# Substitutions in an antibody Fv against a helix-turn-helix regulator

The target was a helix-turn-helix transcriptional regulator from Actinomycetes. Its site comprised a helix near the N-terminus, the loop following it, and neighboring surfaces including the C-terminal tail.

Target sequence: MEQPDRTDPGLAAVLHALGDPVRLDLVRRMAGNGECTCSPDGLGVPRSTLSNHWRILREAGITRTRRDGKARLMTLRRADLDTRFPGLLAAVLAENGRRTH

Starting Fv: VH: EVQLVESGGGLVQPGGSLRLSCAASGFTFSDYQMNWVRQAPGKGLEWVGQIQNKLYSYTTHYAESVKGRFTISRDDSKNSLYLQMNSLKTEDTAVYYCARFNWMSPPSGYWGQGTTVTVSS VL: DIVMTQTPLSLSVTPGQPASISCKSSQSLRDSLIFIALNWVLQKPGQSPQRLIYEASNRSSGVPDRFSGSGSGTDFTLKISRVEAEDVGVYYCMQGVGNPTFGQGTKLEIK

Predicted structure:
Amino acid sequence: MEQPDRTDPGLAAVLHALGDPVRLDLVRRMAGNGECTCSPDGLGVPRSTLSNHWRILREAGITRTRRDGKARLMTLRRADLDTRFPGLLAAVLAENGRRTH
Amino acid sequence: EVQLVESGGGLVQPGGSLRLSCAASGFTFSDYQMNWVRQAPGKGLEWVGQIQNKLYSYTTHYAESVKGRFTISRDDSKNSLYLQMNSLKTEDTAVYYCARFNWMSPPSGYWGQGTTVTVSS
Amino acid sequence: DIVMTQTPLSLSVTPGQPASISCKSSQSLRDSLIFIALNWVLQKPGQSPQRLIYEASNRSSGVPDRFSGSGSGTDFTLKISRVEAEDVGVYYCMQGVGNPTFGQGTKLEIK
């Protein structure tokens, strides 16, 4: 039996990535709003810390990044998460998702 | 390119009804919450209401001035947003805009050209 | 609902001079650990509104760097370092913490 080493992150990795207030805020915003950019600048956290949060979400398979000119746009991997973990994303959003901008 | 095109405006008597539509193109409509904003002649912008996407269970919210009279709906299969306006009052006279705006998408913040609703006797 | 109060409601500015618009909210606009739910919107004559500034201080794509936003909590400012003829229109602040609400608008004219 081969050790798994290149598969999509499992449930534990996804839950670990979601276990942070900043990352939950990022996910909630993208869930209602399609795409988001890598900034805004430093309103609540340093830029390097925010970049690390985006990396953690990307490496956990929760988001993907694409370029649009010079901008980097982040989106949720909604279909993948819903397929692999039915109901997970909806449950994560239910706590405070009644009204978001 | 992102486009939002409103339609269905017109002249209506007080107490009447009207249904506005907004056709969306150039983006994945089903991923976005959508808004209606209006502007009475010579006045400022007033948010009317919003409808969330499927992940937020299509939940709607309304300005107090329209609660109970206006209903927002959407059809993701048709890329369309709707505003059903009932029990119209003269103060509902405005240009009505369909808008996709949020805090997280800096190239977004798209507004349609608007459709005019006139409520008068 | 959160009340948004803009001052002044009207500005008449000589080209090349600075302009400043204040927006005060009835409660804090800090929406999350990292976000401030305050936007500035411009409606040029005869046009639909479009966003200038999001999250209090971030310029939308294509907005010249003479526009800047600042502030936090309940007090926000939009500044134009050198007003140009194309800057005429009505400027609105808008909050997104609760049900979105707009300020009354500030009409900018060239003197």

Binder residues carry H: or L: for the heavy or light chain, numbered sequentially along each, and target residues have no prefix. All structures and binding effects here were computed, and none should be taken as an experimental finding.

Trial 1. L:Arg30→Tyr replaced a CDR-L1 residue that only grazed Gly44. Predicted binding afterward was far worse than that of the starting Fv, which remained the working design. The variant could not be placed reliably, and so slight a contact did not explain the loss.

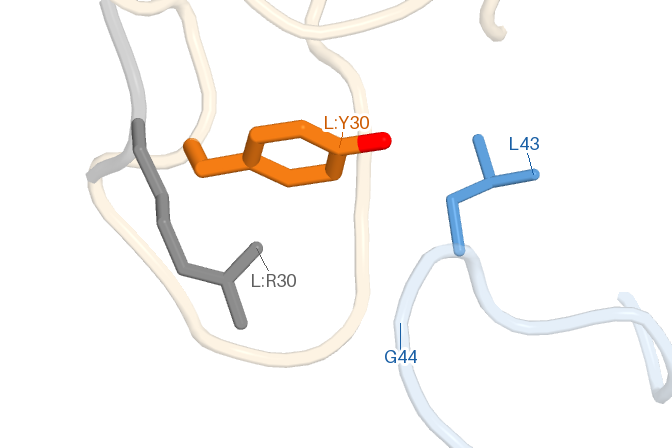
L:Arg30→Tyr beside Leu43 and Gly44, with the old side chain gray, the new one orange and target residues blue. Throughout, dashed lines are the polar contacts of just the one model drawn; the text follows the consensus of the predictions, so the two can differ.

Trial 2. L:Ile34→Leu altered a CDR-L1 side chain nestled against Val22, Leu26 and Val45. The result for modelled binding was a large loss relative to the working design. No dependable complex emerged, suggesting that this hydrophobic patch was sensitive to side-chain branching.

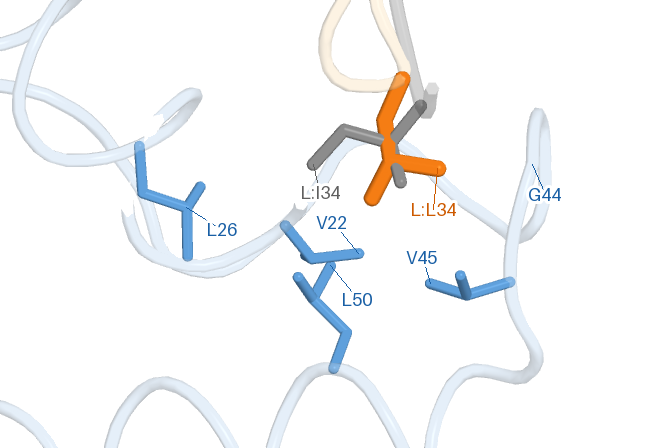
L:Ile34→Leu, overlaid on the earlier pose, with Val22, Leu26 and Val45.

Trial 3. L:Asp31→Glu lengthened a CDR-L1 acid that formed a salt bridge with Arg29 and a hydrogen bond with His101. Predicted affinity was conserved, and the substitution was not kept. Glutamate preserved the bridge, which probably sufficed, although it gave up His101 and approached the like charge of Asp25.

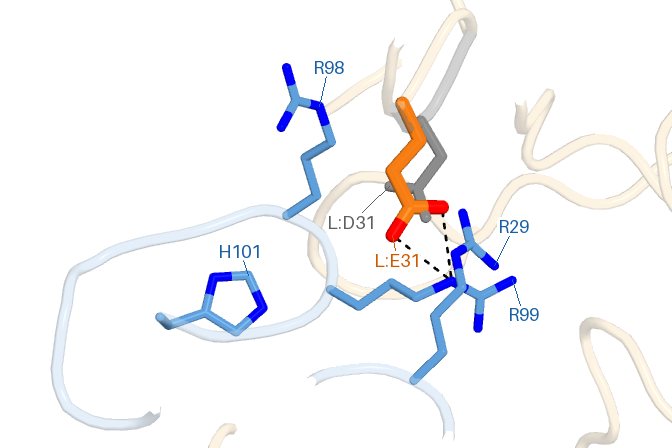
L:Asp31→Glu with Arg29 and His101.

Trial 4. H:Pro107→His changed a CDR-H3 position with no persistent target contact. In predicted binding, it made the Fv superior to the working design, and it was kept. Histidine lay against Asp68 and hydrogen-bonded to it, while H:Asn102 and H:Ser105 gained bonds to the target around Glu35. A polar partner for the acid likely helped, as perhaps did freeing the loop from proline.

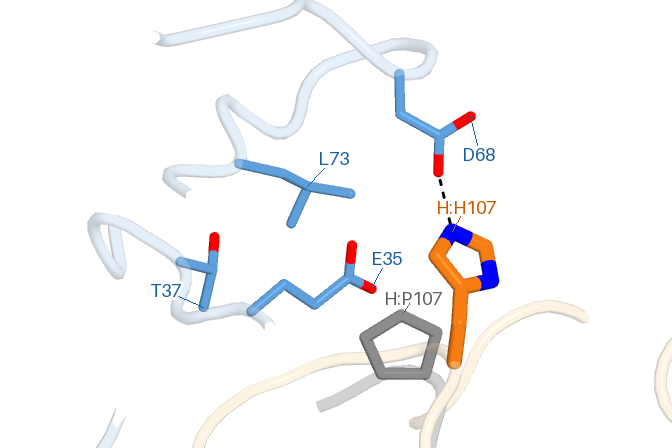
H:Pro107→His with Glu35, Thr37, Asp68 and Leu73.

Trial 5. H:Tyr32→Ser + L:Ile34→Met + L:Tyr54→Glu replaced residues resting, respectively, on Asn33 and Gly34, the hydrophobic patch, and Thr37. The computed call was far worse. With no credible pose and three packing contacts altered together, no single substitution could be blamed.

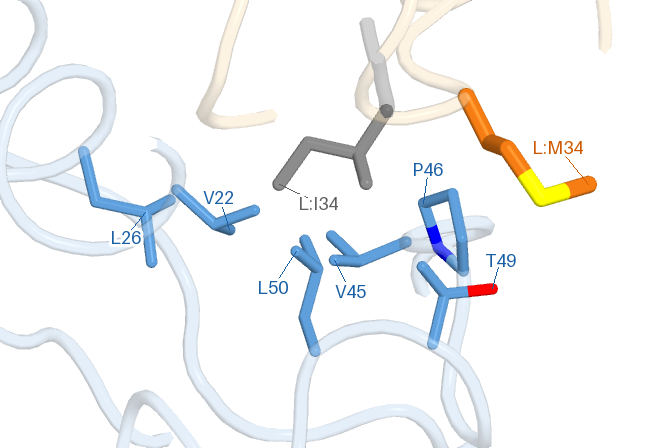
L:Ile34→Met with Val22, Leu26, Val45 and Leu50.

Trial 6. H:Ser108→Phe + L:Asp31→Glu + L:Ile34→Gln changed a CDR-H3 serine brushing Glu35, the partner of Arg29, and the isoleucine on the patch. The combination seemed unfavorable to modelled binding. Glutamate held the salt bridge, but neither phenylalanine nor glutamine found a lasting contact. Since the glutamate had been neutral alone, lost hydrophobic packing at L:34 was a plausible cause.

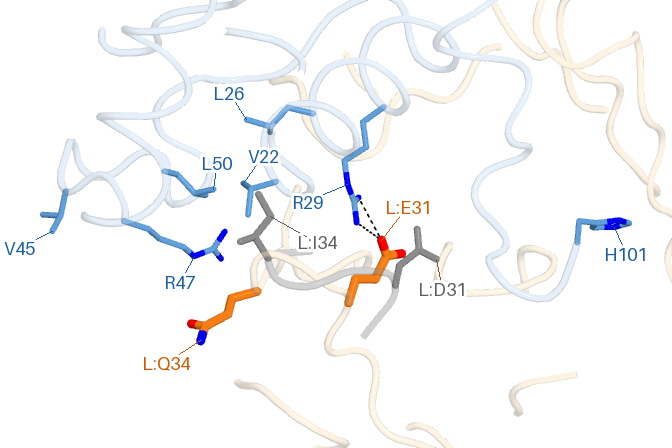
L:Ile34→Gln and L:Asp31→Glu with Val22, Leu26, Arg29 and Val45.

Trial 7. H:Leu55→Ile + H:His107→Ser + L:Asn99→Trp altered a CDR-H2 leucine lying on Leu89, Ala90 and Leu93, and the residues hydrogen-bonded to Asp68 and Arg99. Predicted binding was worse than that of the working design. Isoleucine retained only Leu93, serine merely skimmed Glu35, and tryptophan made no stable contact. The lost hydrogen bonds and reduced packing could each have contributed.

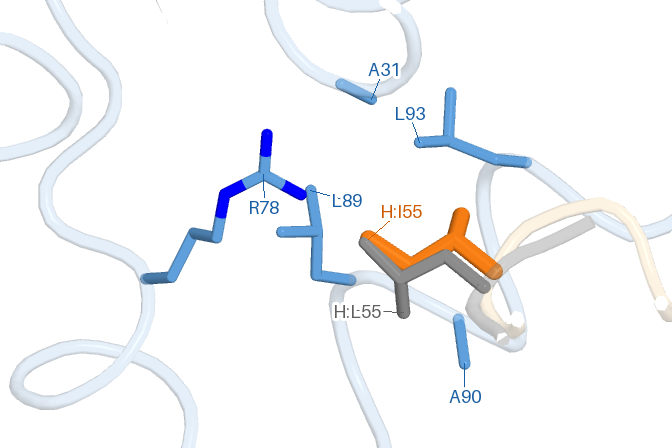
H:Leu55→Ile with Leu89, Ala90 and Leu93.

Trial 8. L:Asp31→Lys reversed the charge paired with Arg29. For computed binding, the result was a loss relative to the working design. Lysine settled against His101, the salt bridge vanished, and H:Gln33 lost its bonds to Gly32 and Asn33. Given that glutamate was tolerated, a positive charge near the arginine was the likely problem.

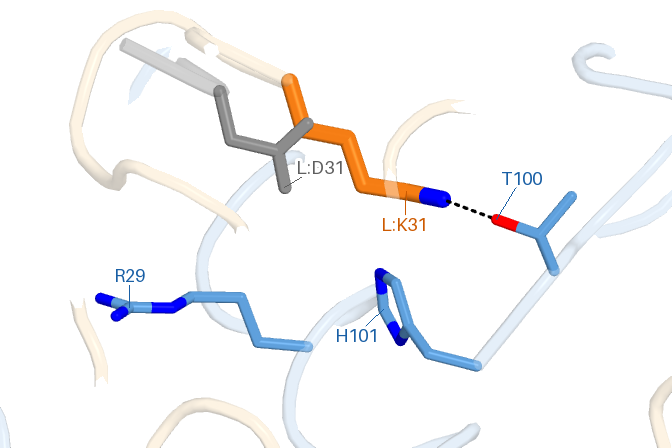
L:Asp31→Lys with Arg29, Thr100 and His101.

Trial 9. H:Lys54→Glu reversed a CDR-H2 charge that had no regular partner on the target. Predicted affinity improved, and the substitution joined the working design. Glutamate formed a salt bridge with Arg78, and neighboring H:Leu55 gained packing against Ala31 and Arg78. Charge complementarity apparently outweighed the loss of hydrogen bonds from H:Asn102.

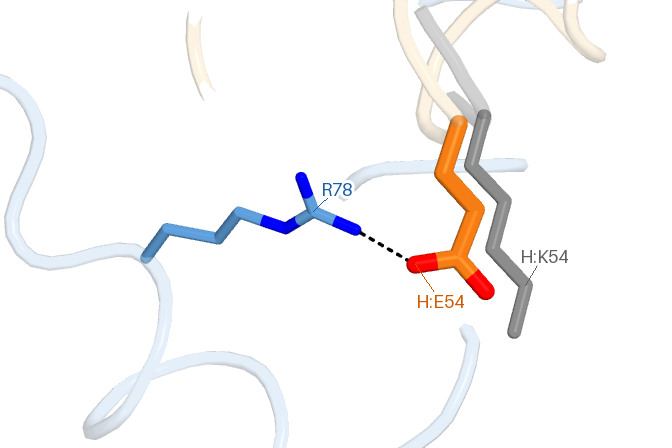
H:Lys54→Glu with Arg78.

Trial 10. H:Leu55→Phe + H:Phe101→Tyr + L:Phe35→Ser changed the leucine on Ala31, Arg78 and Leu93, a ring grazing Asn33, and a CDR-L1 ring seated against Leu26, Arg29, Cys36 and Leu43. In modelled binding, the variant was far inferior to the working design. It had no trustworthy pose, so lost packing at L:35 and crowding at H:55 remained conjectures.

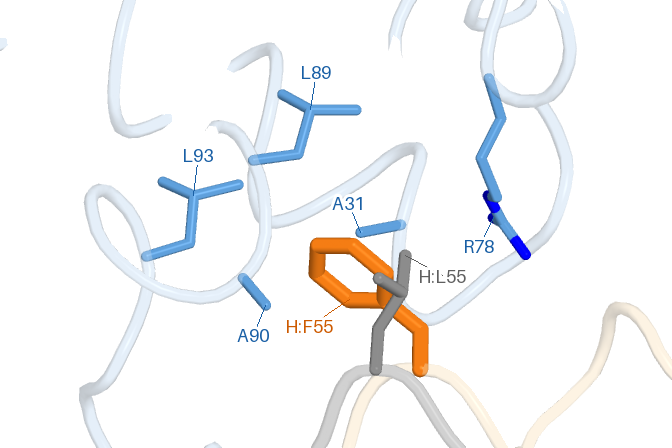
H:Leu55→Phe with Ala31, Arg78 and Leu93.

Trial 11. H:Asp31→Ser + H:Phe101→Ile + L:Phe35→Val replaced two residues in light contact around Asn33, together with the same CDR-L1 ring. The predicted call was worse. The heavy-chain contacts stayed marginal, whereas valine reached only Arg29. It was probably too small to cover the surface that phenylalanine had occupied, although its effect was not isolated.

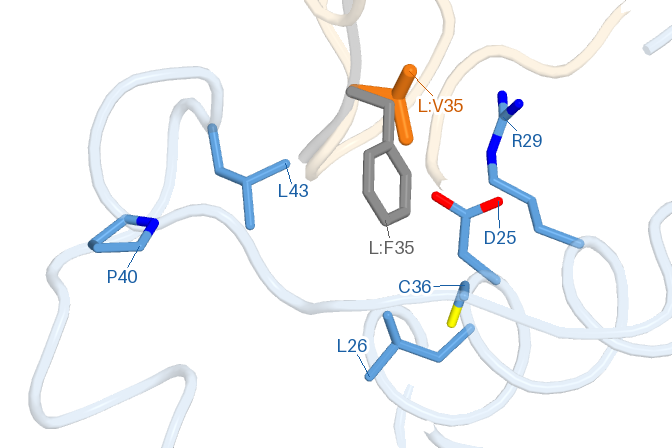
L:Phe35→Val with Leu26, Arg29, Cys36 and Leu43.

Trial 12. H:Gln52→Arg + H:Leu55→Ala + H:Trp103→Gln replaced a glutamine brushing Gly32, the CDR-H2 leucine, and a CDR-H3 tryptophan by then only skimming Asn33. The set appeared favorable to predicted binding, and all three were carried forward. Arginine lightly touched Arg98, Arg99 and Thr100, alanine kept Ala31 and Arg78, and glutamine had no consistent partner. H:Asp31 regained a backbone bond with Gly34. Shedding bulk may have let the loops settle, but the contacts gave no clear explanation.

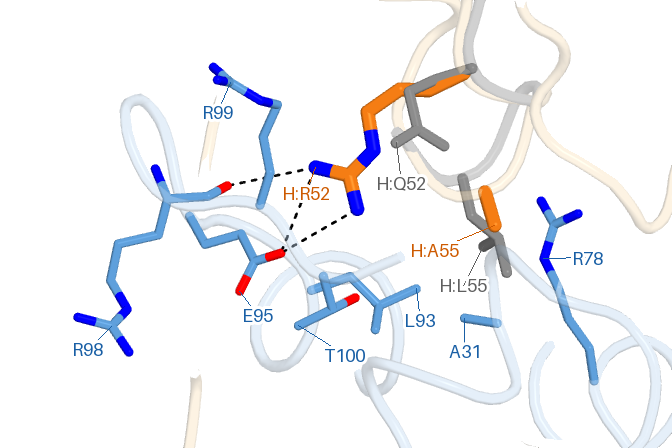
H:Leu55→Ala and H:Gln52→Arg with Ala31, Arg78, Arg98 and Arg99.

Trial 13. H:Tyr32→Asp + H:Ser105→Asp + L:Gly98→Trp altered the CDR-H1 ring on Asn33 and Gly34, a serine near Glu35 and Leu73, and a CDR-L3 glycine whose backbone bonded to Arg99. Computed binding was far worse than that of the working design. Tryptophan leaned on Arg98 and His101, but both aspartates made only faint contact, and H:Gln33 lost its backbone bond with Gly32. Removing the ring and placing an acid near Glu35 may both have hurt.

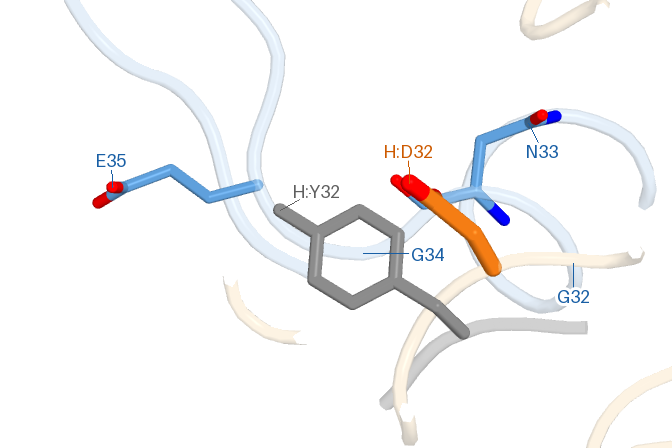
H:Tyr32→Asp with Gly32, Asn33, Gly34 and Glu35.

Trial 14. H:Gln103→Tyr put an aromatic ring back where glutamine had made no lasting contact. The result was a loss in predicted binding. Tyrosine packed against His101, so the contacts alone did not account for the decline. A large ring may have been awkward in this loop, consistent with the earlier gain when tryptophan was among the residues replaced.

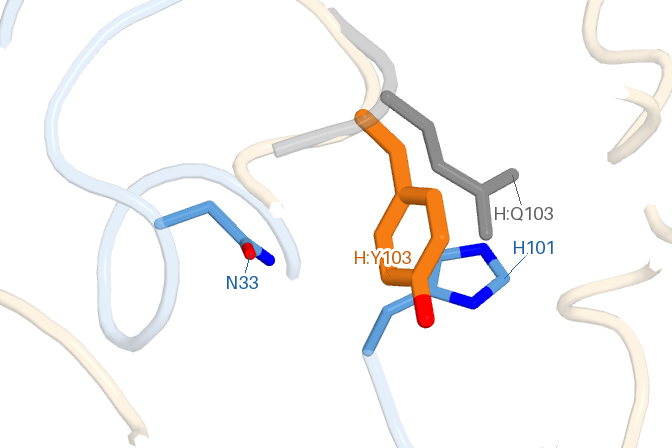
H:Gln103→Tyr with Asn33 and His101.

Trial 15. H:Phe101→Leu + H:Ser108→Gly + L:Pro100→Ile changed CDR3 residues of which only the phenylalanine even grazed the target, at Asn33. Expected affinity improved, and all three were retained. The new residues were no more engaged than the old, but H:Met104 shifted from Arg29 to Pro40 and H:Ser105 bonded to Glu35 again. Meanwhile H:Asp31 lost its bond to Gly34, and L:Asp31 its bridge to Arg29. The benefit was presumably indirect, through loop shape.

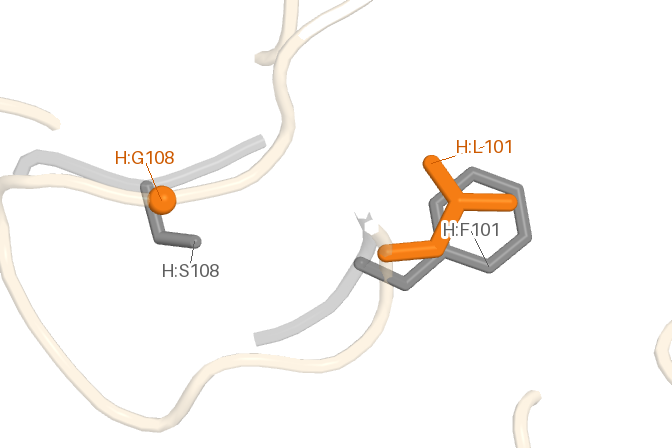
H:Phe101→Leu and H:Ser108→Gly, with no target residue near enough to draw.

Trial 16. H:Tyr56→Arg + L:Ser57→Arg + L:Val97→Ala replaced two peripheral light-chain residues and a CDR-H2 tyrosine that covered Ala31, Gly32, Leu93 and Gly97 while bonding to the Arg28 backbone. In predicted binding, the variant was inferior to the working design. H:Arg56 kept the hydrogen bond but not the packing, and the H:Glu54 bridge to Arg78 disappeared. Those losses likely outweighed the new contact of L:Arg57 with Leu43.

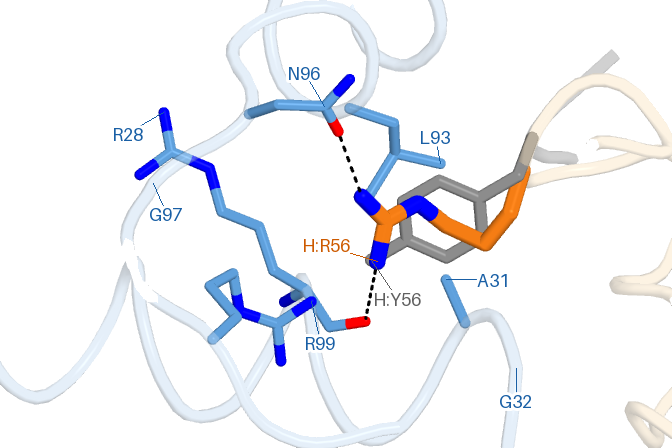
H:Tyr56→Arg with Arg28, Ala31, Gly32, Leu93 and Gly97.

Trial 17. H:Asn102→Ser shortened a CDR-H3 side chain bonded to the backbone of His101. The computed call was no real difference, and asparagine stayed. Serine only brushed Arg29 and Asn33, and H:Ser105 lost its bond to Glu35, suggesting that neither hydrogen bond contributed much.

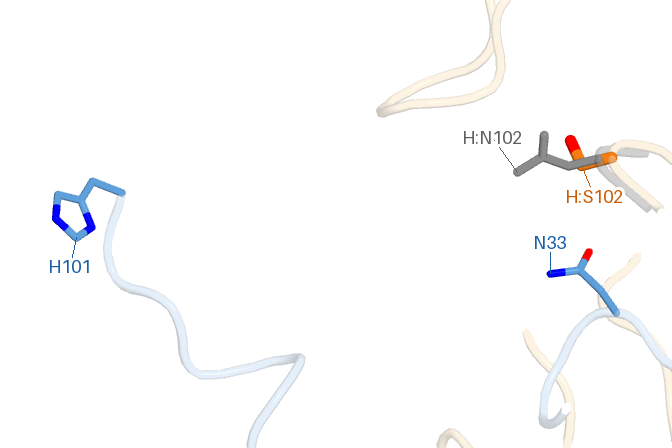
H:Asn102→Ser with Asn33 and His101.

The best design overall came from trial 15 and carried H:Gln52→Arg + H:Lys54→Glu + H:Leu55→Ala + H:Phe101→Leu + H:Trp103→Gln + H:Pro107→His + H:Ser108→Gly + L:Pro100→Ile. It was predicted to bind far better than the starting Fv, with a confidently modelled interface.

Final Fv: VH: EVQLVESGGGLVQPGGSLRLSCAASGFTFSDYQMNWVRQAPGKGLEWVGQIRNEAYSYTTHYAESVKGRFTISRDDSKNSLYLQMNSLKTEDTAVYYCARLNQMSPHGGYWGQGTTVTVSS VL: DIVMTQTPLSLSVTPGQPASISCKSSQSLRDSLIFIALNWVLQKPGQSPQRLIYEASNRSSGVPDRFSGSGSGTDFTLKISRVEAEDVGVYYCMQGVGNITFGQGTKLEIK

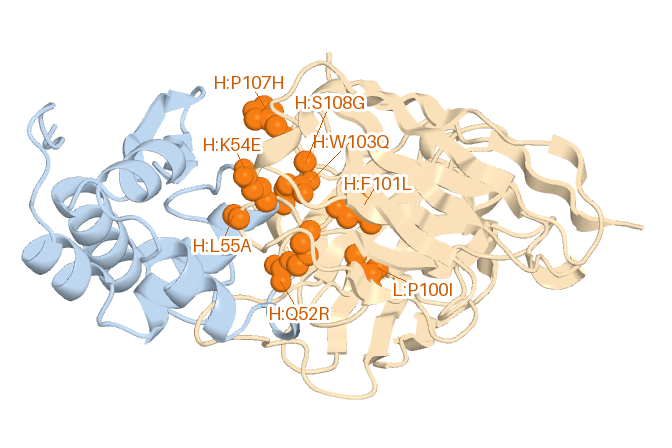
The final complex, with the target pale blue, the binder pale orange and side chains that differ from the start as orange spheres.

Against this target, the predictions favored closely fitted packing with complementary polar residues around it. The light chain supplied branched L:Ile34 against Val22, Leu26 and Val45, and aromatic L:Phe35 against Leu26 and Arg29. The heavy chain laid the rings of H:Tyr32 and H:Tyr56 over the stretch from Ala31 to Gly34, although all three aromatics were tested only in combinations. The clearest individual gains came from histidine at H:107 facing Asp68 and an acid at H:54 facing Arg78. Arg29 also had an acidic partner, initially L:Asp31 and finally L:Glu55.

Less directly, the predictions favored smaller side chains at H:55, H:101, H:103 and H:108. They argued against lysine at L:31, tyrosine at L:30 or H:103, stripping away the packed rings, and even the conservative exchange of L:Ile34 for leucine.